# Side-chain swaps in a nanobody designed against a putative pterin-4-alpha-carbinolamine dehydratase

The target was a putative pterin-4-alpha-carbinolamine dehydratase from a Marinimicrobia bacterium. The site was a mostly helical surface on which several glutamates and an arginine lay among nonpolar side chains.

Target sequence: MSCLSENEIQDRLLELNGWNFNENAVRKTFTFETYMESIGFINRLAEIAEEANHHPDMVVGWCRIDVAFTSHDQGGVTLACIQMAKAAESVL

Starting nanobody (VHH) sequence: QLQLVESGGGLVQAGGSLRLSCTASGSIGSVGWFRQGPGKEREFVAYISGKFGTPYYADSVKGRFTISRDNAKNTLYLQMNSLKSEDTAVYYCAAFDASYAAWDVWGKGTRVTVSS

Co-folded model of the target and the binder:
């Protein structure tokens, strides 16, 4: 599985709202009405990420979760990263 | 190829209960329920992890719905209690494919209507 070019990444992100490519990762910030809702999202995302063996980097703020996908093994954004961004949306 | 078949939908009064079933044609990993209400996008309801059997719920149904599975029967259940009109939707069973990191096997859905 090879890294996507920036043009390929941007084309695929057109299918997803709120995701952007910067700092060699696809990223989105999720916001929630309550802190425990944001933690619930983290747990749901963590479980499917573990099953897929492709884990995000996350920054946990107050009612805000910054999510980033990149392939540490490949050194860039792969198709699997885009797939995981879609999967994160599926458990929101 | 894996197939999922939902059953148990119907008409129920608000405050009532329904139990949905989803039978899989083979062994399954993480599986769950999604729903699509009138004029709305499909949304997550609950799933149960394939590895540890841990249940996860959308905040809107937590405390009212219970997901469970019977691995011997390859069957997933959704017990829906304290139903509200906003729970009216077509409920879909879906299986997560770890290789593609996607919910890519879907049933045809079962309709739940909650009347006031």
């Amino acid at each position: 599985m090879s890294c996507l070019s920036e043009n390929e990444i941007q084309d695929r992100l057109l299918e997803l709202n709120g995701w952007n490519f910067n700092e060699n990762a696809v990223r989105k910030t999720f916001t929630f009405e309550t802190y425990m809702e944001s933690i619930g999202f983290i747990n749901r995302l963590a479980e499917i990420a573990e099953e897929a063996n492709h884990h995000p980097d996350m920054v946990v703020g107050w009612c805000r979760i910054d999510v980033a996908f990149t392939s540490h093994d490949q050194g860039g954004v792969t198709l699997a990263c885009i797939q995981m961004a879609k999967a994160a949306e599926s458990v929101l | 190829q894996l197939q999922l078949v939902e059953s148990g939908g119907g008409l129920v009064q608000a405050g009532g209960s329904l139990r949905l079933s989803c039978t899989a044609s083979g062994s399954i990993g993480s599986v769950g329920w999604f729903r699509q209400g009138p004029g709305k996008e499909r949304e997550f309801v609950a799933y149960i992890s394939g590895k540890f059997g841990t249940p996860y719920y959308a905040d809107s149904v937590k405390g009212r719905f219970t997901i469970s599975r019977d691995n011997a029967k390859n069957t997933l259940y959704l017990q829906m209690n304290s139903l509200k009109s906003e729970d009216t939707a077509v409920y879909y069973c879906a299986a997560f494919d770890a290789s593609y990191a996607a919910w890519d096997v879907w049933g045809k859905g079962t309709r739940v209507t909650v009347s006031s």

All structures and binding effects described here were predicted by computation, and none was measured. Residues are numbered sequentially along each chain, without an antibody numbering scheme. Every swap was made in the binder, and each variant was compared with the reference, meaning the best design up to that point.

(1) Ser99Ala left the design about level by the score. Neither serine nor alanine made a steady contact with the target, suggesting that the hydroxyl contributed little. The starting design remained the reference.

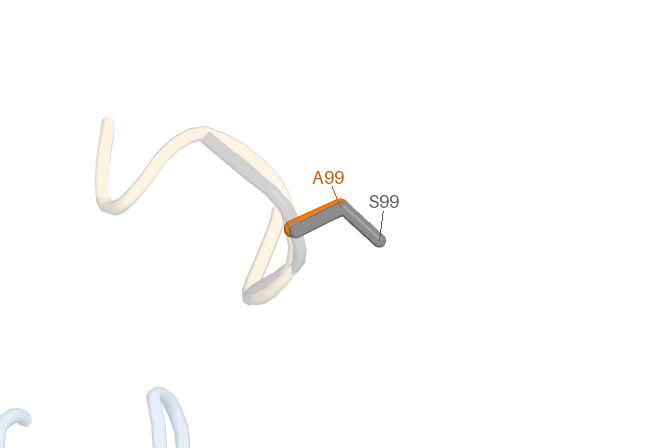
Ser99Ala, with the old side chain in gray and the new in orange; target residues, blue in close-ups, are too distant to appear here. The close-ups each come from a single predicted structure, whose polar contacts are dashed; only those that persist from model to model count as bonds in the text.

(2) Ser30His, Tyr56Trp and Ala101Gly together gave a far poorer predicted binder. In the reference, Ser30 hydrogen-bonded to target Glu51, Tyr56 lay against target Asn43, Arg44 and Glu47, and Ala101 touched target Gln83 and Met84. The variant could not be placed reliably on the target, and no single swap could be blamed.

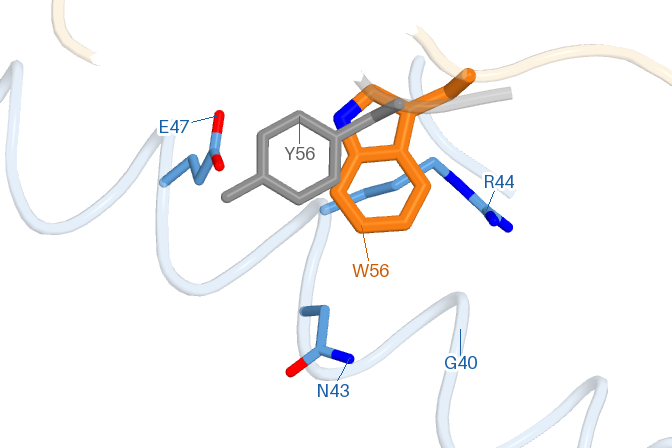
Tyr56Trp beside target Gly40, Asn43, Arg44 and Glu47.

(3) With Tyr47Trp, the modelled interface deteriorated. The tyrosine had hydrogen-bonded to the backbone of target Arg44 and rested against that residue, Glu47, Ile48 and Val91. No dependable binding geometry emerged for tryptophan, whose larger ring lacks the hydroxyl and may have fitted this space poorly.

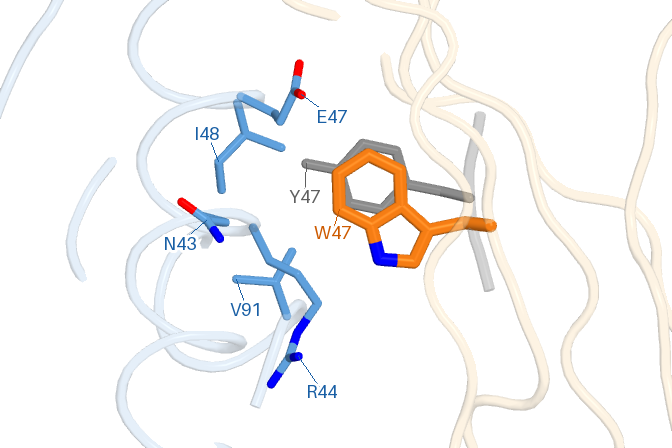
Tyr47Trp among target Asn43, Arg44, Glu47, Ile48 and Val91.

(4) Tyr100Leu was superior by the score and entered the reference. Both side chains only grazed target Gln83, so the contacts did not explain the gain.

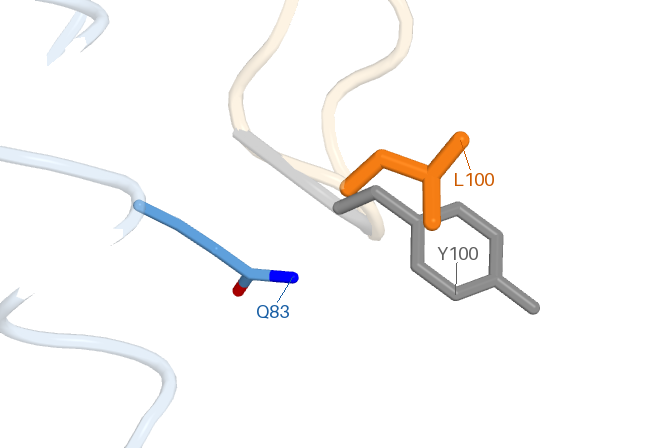
Tyr100Leu near target Gln83.

(5) Combining Ser30Arg, Tyr56Thr and Ala98Glu produced a much poorer predicted binder. Binder Ser30 and Ala98 had both met target Glu51, and Tyr56 had covered target Asn43, Arg44 and Glu47, but the variant's placement was uncertain. Repulsion between the new glutamate and target Glu51 was one possible cause, inseparable from the other swaps.

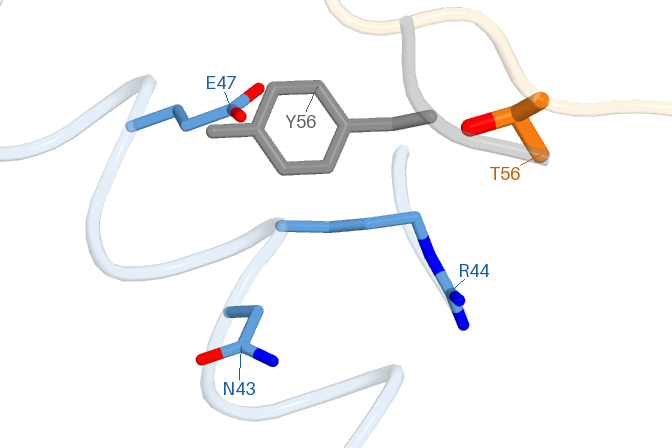
Tyr56Thr with target Asn43, Arg44 and Glu47.

(6) Tyr56Leu improved the modelled interface and was carried forward. Leucine kept the packing against target Asn43, Arg44 and Glu47 but gave up tyrosine's hydrogen bond to Glu47. Elsewhere, binder Tyr47 gained a hydrogen bond to the backbone of target Ile48, while target Glu50 acquired a salt bridge with binder Lys51 and contact with binder Phe52. The more compact side chain may have let its neighbours settle closer.

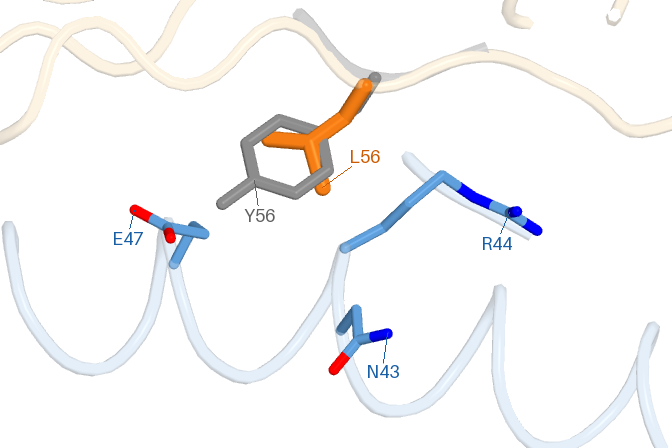
Tyr56Leu with target Asn43, Arg44 and Glu47.

(7) Phe52Asp was inferior by the score. Phenylalanine had leaned on target Glu50, whereas aspartate found no lasting partner. Binder Tyr47 also lost its packing against target Arg44 and both hydrogen bonds to the target backbone. A negative charge was probably unwelcome near target Glu47 and Glu50.

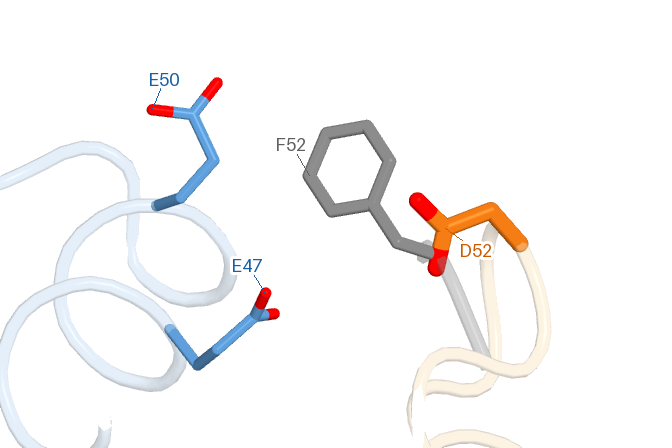
Phe52Asp near target Glu47 and Glu50.

(8) Leu56Val made a poorer predicted binder. Valine still reached target Arg44 and Glu47 but no longer Asn43, and binder Tyr47 lost the same contacts as in variant 7. A new salt bridge from binder Asp59 to target Arg44 did not compensate. Valine, although nonpolar like leucine, appeared too short to span this patch.

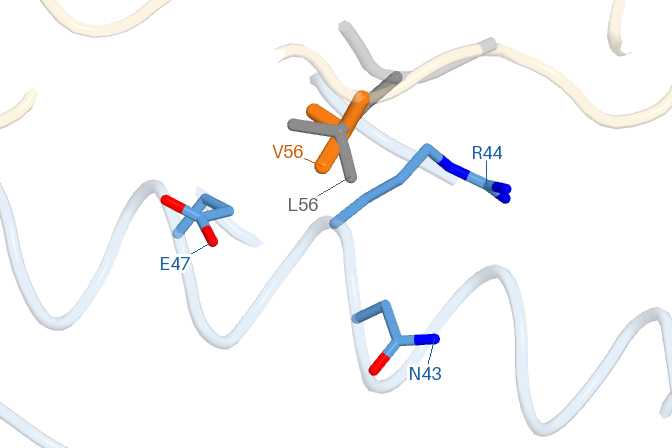
Leu56Val beside target Asn43, Arg44 and Glu47.

(9) After Tyr47Asn, the modelled interface deteriorated sharply. Tyrosine had bonded to the backbone of target Arg44 and Ile48 while packing against both, as well as Glu47 and Val91. The asparagine variant had no reliable placement. A short amide can form hydrogen bonds, but presumably could replace neither the ring's reach nor its nonpolar surface.

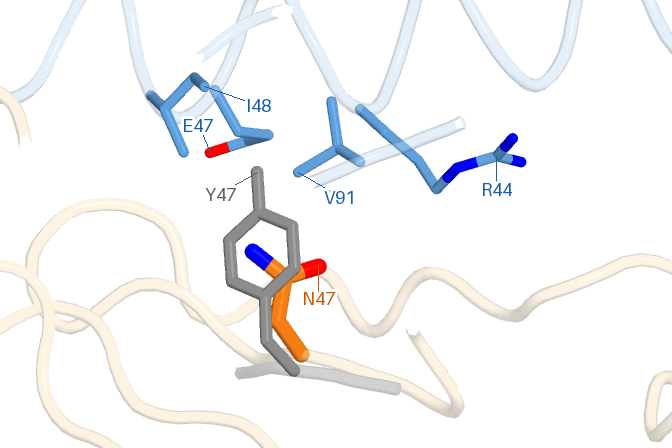
Tyr47Asn among target Arg44, Glu47, Ile48 and Val91.

(10) The variant carrying Ser30Tyr, Lys51Arg and Phe52Arg was inferior by the score. Tyr30 traded serine's hydrogen bond to target Glu51 for backbone bonds to target Glu47 and Ile48, and lay against all three. Arg51 preserved the salt bridge to target Glu50, and Arg52 left that residue to pair with target Glu47. However, binder Ser49 and Thr54 lost their hydrogen bonds to target Glu47, as did binder Tyr47 to target Ile48. The new contacts may have displaced more useful ones.

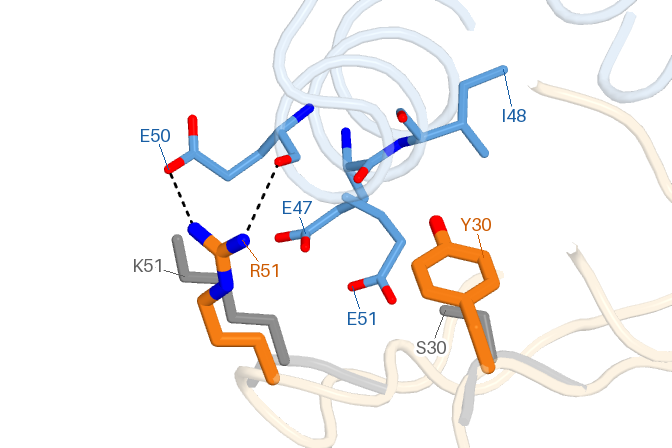
Ser30Tyr and Lys51Arg with target Glu47, Ile48, Glu50 and Glu51.

(11) Leu56Asp yielded a far poorer predicted binder. Leucine had covered target Asn43, Arg44 and Glu47, but with aspartate no trustworthy complex was obtained. Lost nonpolar surface and repulsion from target Glu47 plausibly outweighed any attraction to Arg44.

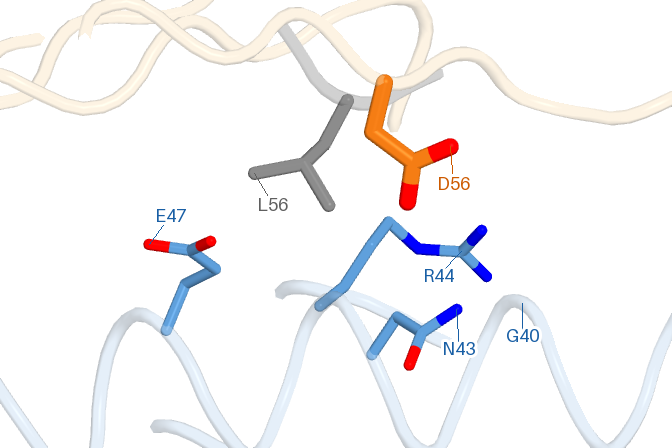
Leu56Asp beside target Gly40, Asn43, Arg44 and Glu47.

(12) With Ser30Phe, Tyr47Gly and Ser49Pro, the modelled interface deteriorated. Phe30 lay against target Glu47, Ile48 and Glu51 without serine's hydrogen bond, Gly47 kept none of tyrosine's contacts, and Pro49 touched target Glu47 without bonding to it. Removing three hydrogen-bonding hydroxyls probably cost more than the new packing returned, though the individual effects were unresolved.

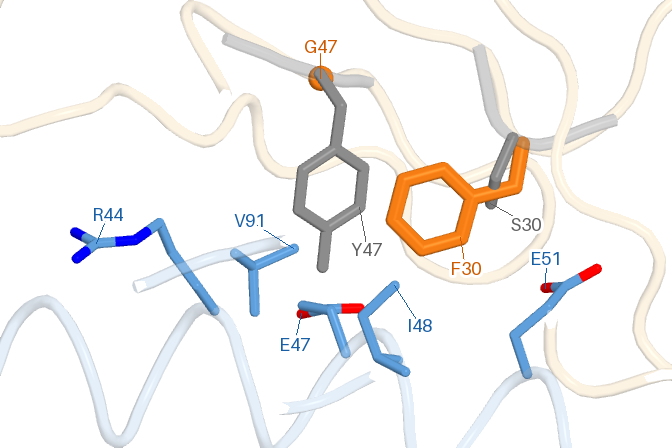
Tyr47Gly and Ser30Phe with target Arg44, Glu47, Ile48, Glu51 and Val91.

(13) Ser30Gly proved inferior by the score. Glycine could bond to target Glu51 only through its backbone, and binder Tyr47 lost its hold on target Arg44 and its bond to Ile48. The serine hydroxyl may therefore have helped to position the wider interface.

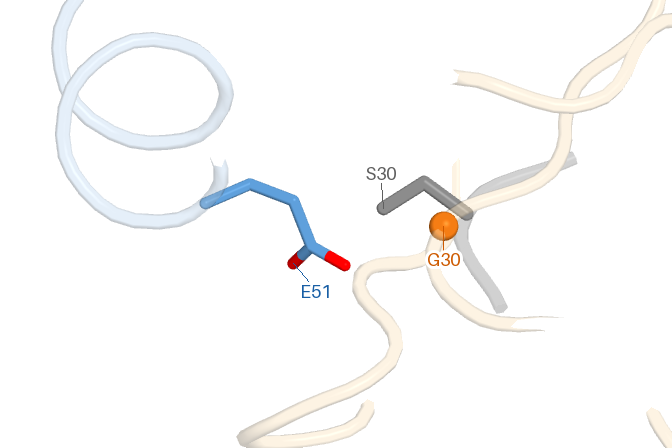
Ser30Gly next to target Glu51.

(14) Leu56Tyr, Ser99Glu and Ala101Met together made a poorer predicted binder. Tyr56 regained its hydrogen bond to target Glu47, and Glu99 lost serine's faint contact with target Gln83. Met101 extended alanine's footprint on target Gln83 and Met84 to Ala52, His54 and Ala80. Two gains of variant 6 disappeared: binder Tyr47's bond to target Ile48 and binder Phe52's contact with target Glu50. The return to tyrosine was thus a likely contributor.

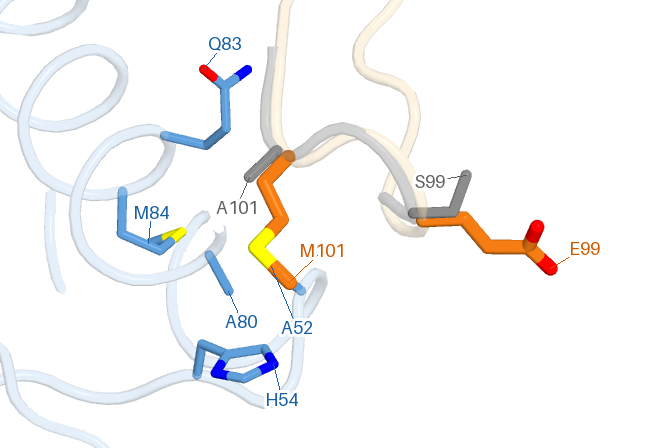
Ala101Met and Ser99Glu with target Ala52, His54, Ala80, Gln83 and Met84.

(15) Phe52Ser gave a better predicted binder, which became the reference. Packing against target Glu50 gave way to a hydrogen bond with target Glu47, although binder Lys51 lost its salt bridge and binder Thr54 its contacts with that same Glu47. A small, neutral hydrogen-bond donor seemed to suit this acidic patch better than a ring or a carboxylate.

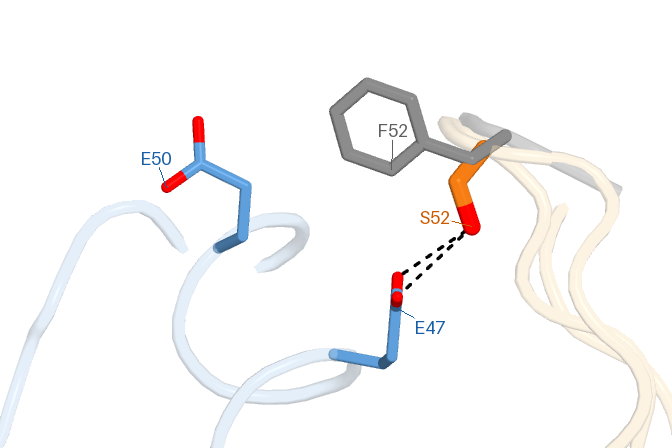
Phe52Ser near target Glu47 and Glu50.

(16) Ser49Arg was markedly inferior by the score. Arginine replaced serine's hydrogen bond to target Glu47 with a salt bridge and also reached target Glu50 and Glu51. Meanwhile, binder Tyr47 lost both bonds to the target backbone and its contact with target Val91. Despite the complementary charge, the added bulk apparently dislodged the tyrosine.

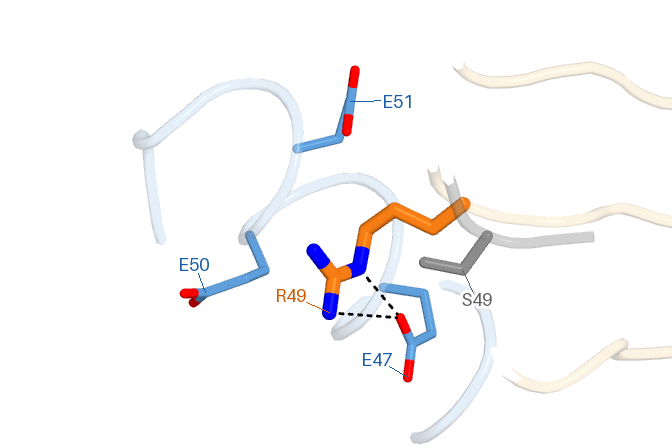
Ser49Arg among target Glu47, Glu50 and Glu51.

(17) With Ser30Thr, Ala101Met and Ala102Thr, the modelled interface improved, and all three swaps were kept. Thr30 retained the side-chain hydrogen bond to target Glu51, with packing in place of a backbone bond. Met101 added target His54 and Ala80 to alanine's contacts, while Thr102 brushed target Gln83 where alanine had had no steady partner. Binder Lys51 and Leu100 gained backbone hydrogen bonds to target Glu51 and Gln83, respectively, and binder Trp103 met target Ile48. Fuller packing was a plausible cause, but no swap could be credited alone.

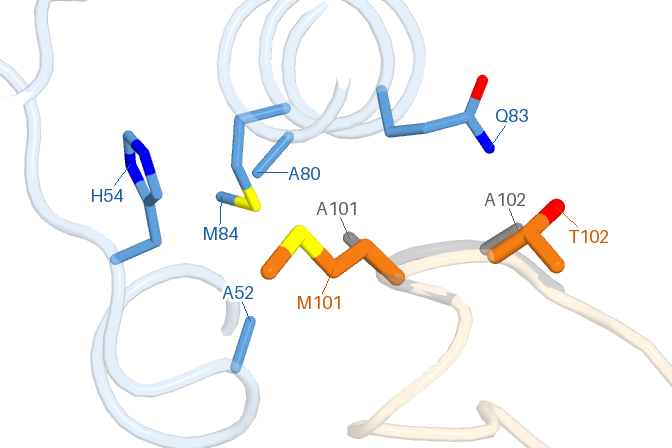
Ala101Met and Ala102Thr with target Ala52, His54, Ala80, Gln83 and Met84.

Variant 17 was the best design overall and a far better predicted binder than the start. It carried Ser30Thr, Phe52Ser, Tyr56Leu, Tyr100Leu, Ala101Met and Ala102Thr, and its interface was modelled with confidence.

Final sequence: QLQLVESGGGLVQAGGSLRLSCTASGSIGTVGWFRQGPGKEREFVAYISGKSGTPLYADSVKGRFTISRDNAKNTLYLQMNSLKSEDTAVYYCAAFDASLMTWDVWGKGTRVTVSS

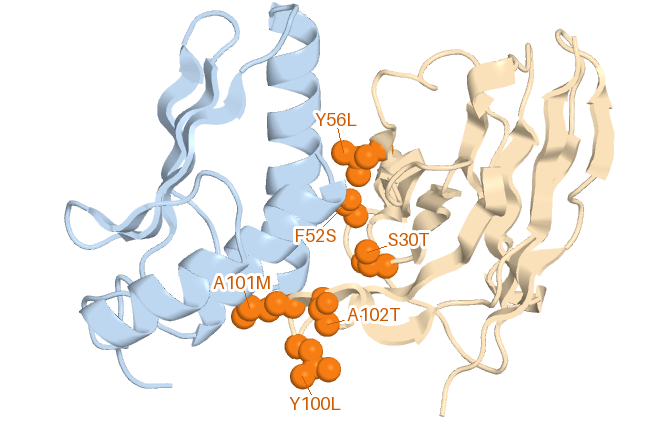
The final complex, with the target in pale blue, the binder in pale orange and side chains that differ from the start as orange spheres.

Overall, the predictions favored a binder anchored by Tyr47, packed across target Arg44, Glu47, Ile48 and Val91 and hydrogen-bonded to the helix backbone. At binder position 56 they preferred leucine, compact yet long enough to reach target Asn43. Facing target Glu47 and Glu51, they favored small hydroxyl-bearing side chains at binder positions 30, 49 and 52. Leucine was preferred to tyrosine at position 100 for no evident structural reason, and the support for Met101, near target Ala80 and Met84, came only from a combination of swaps. Binder Phe44, Phe96 and Trp103 supplied further packing but were never varied.

The predictions disfavored replacing or crowding binder Tyr47, placing aspartate at position 52 or 56, shortening Leu56, and removing the side chain at position 30. They also disfavored arginine at position 49: even on this acidic surface, a new salt bridge did not appear to repay disturbing the anchor.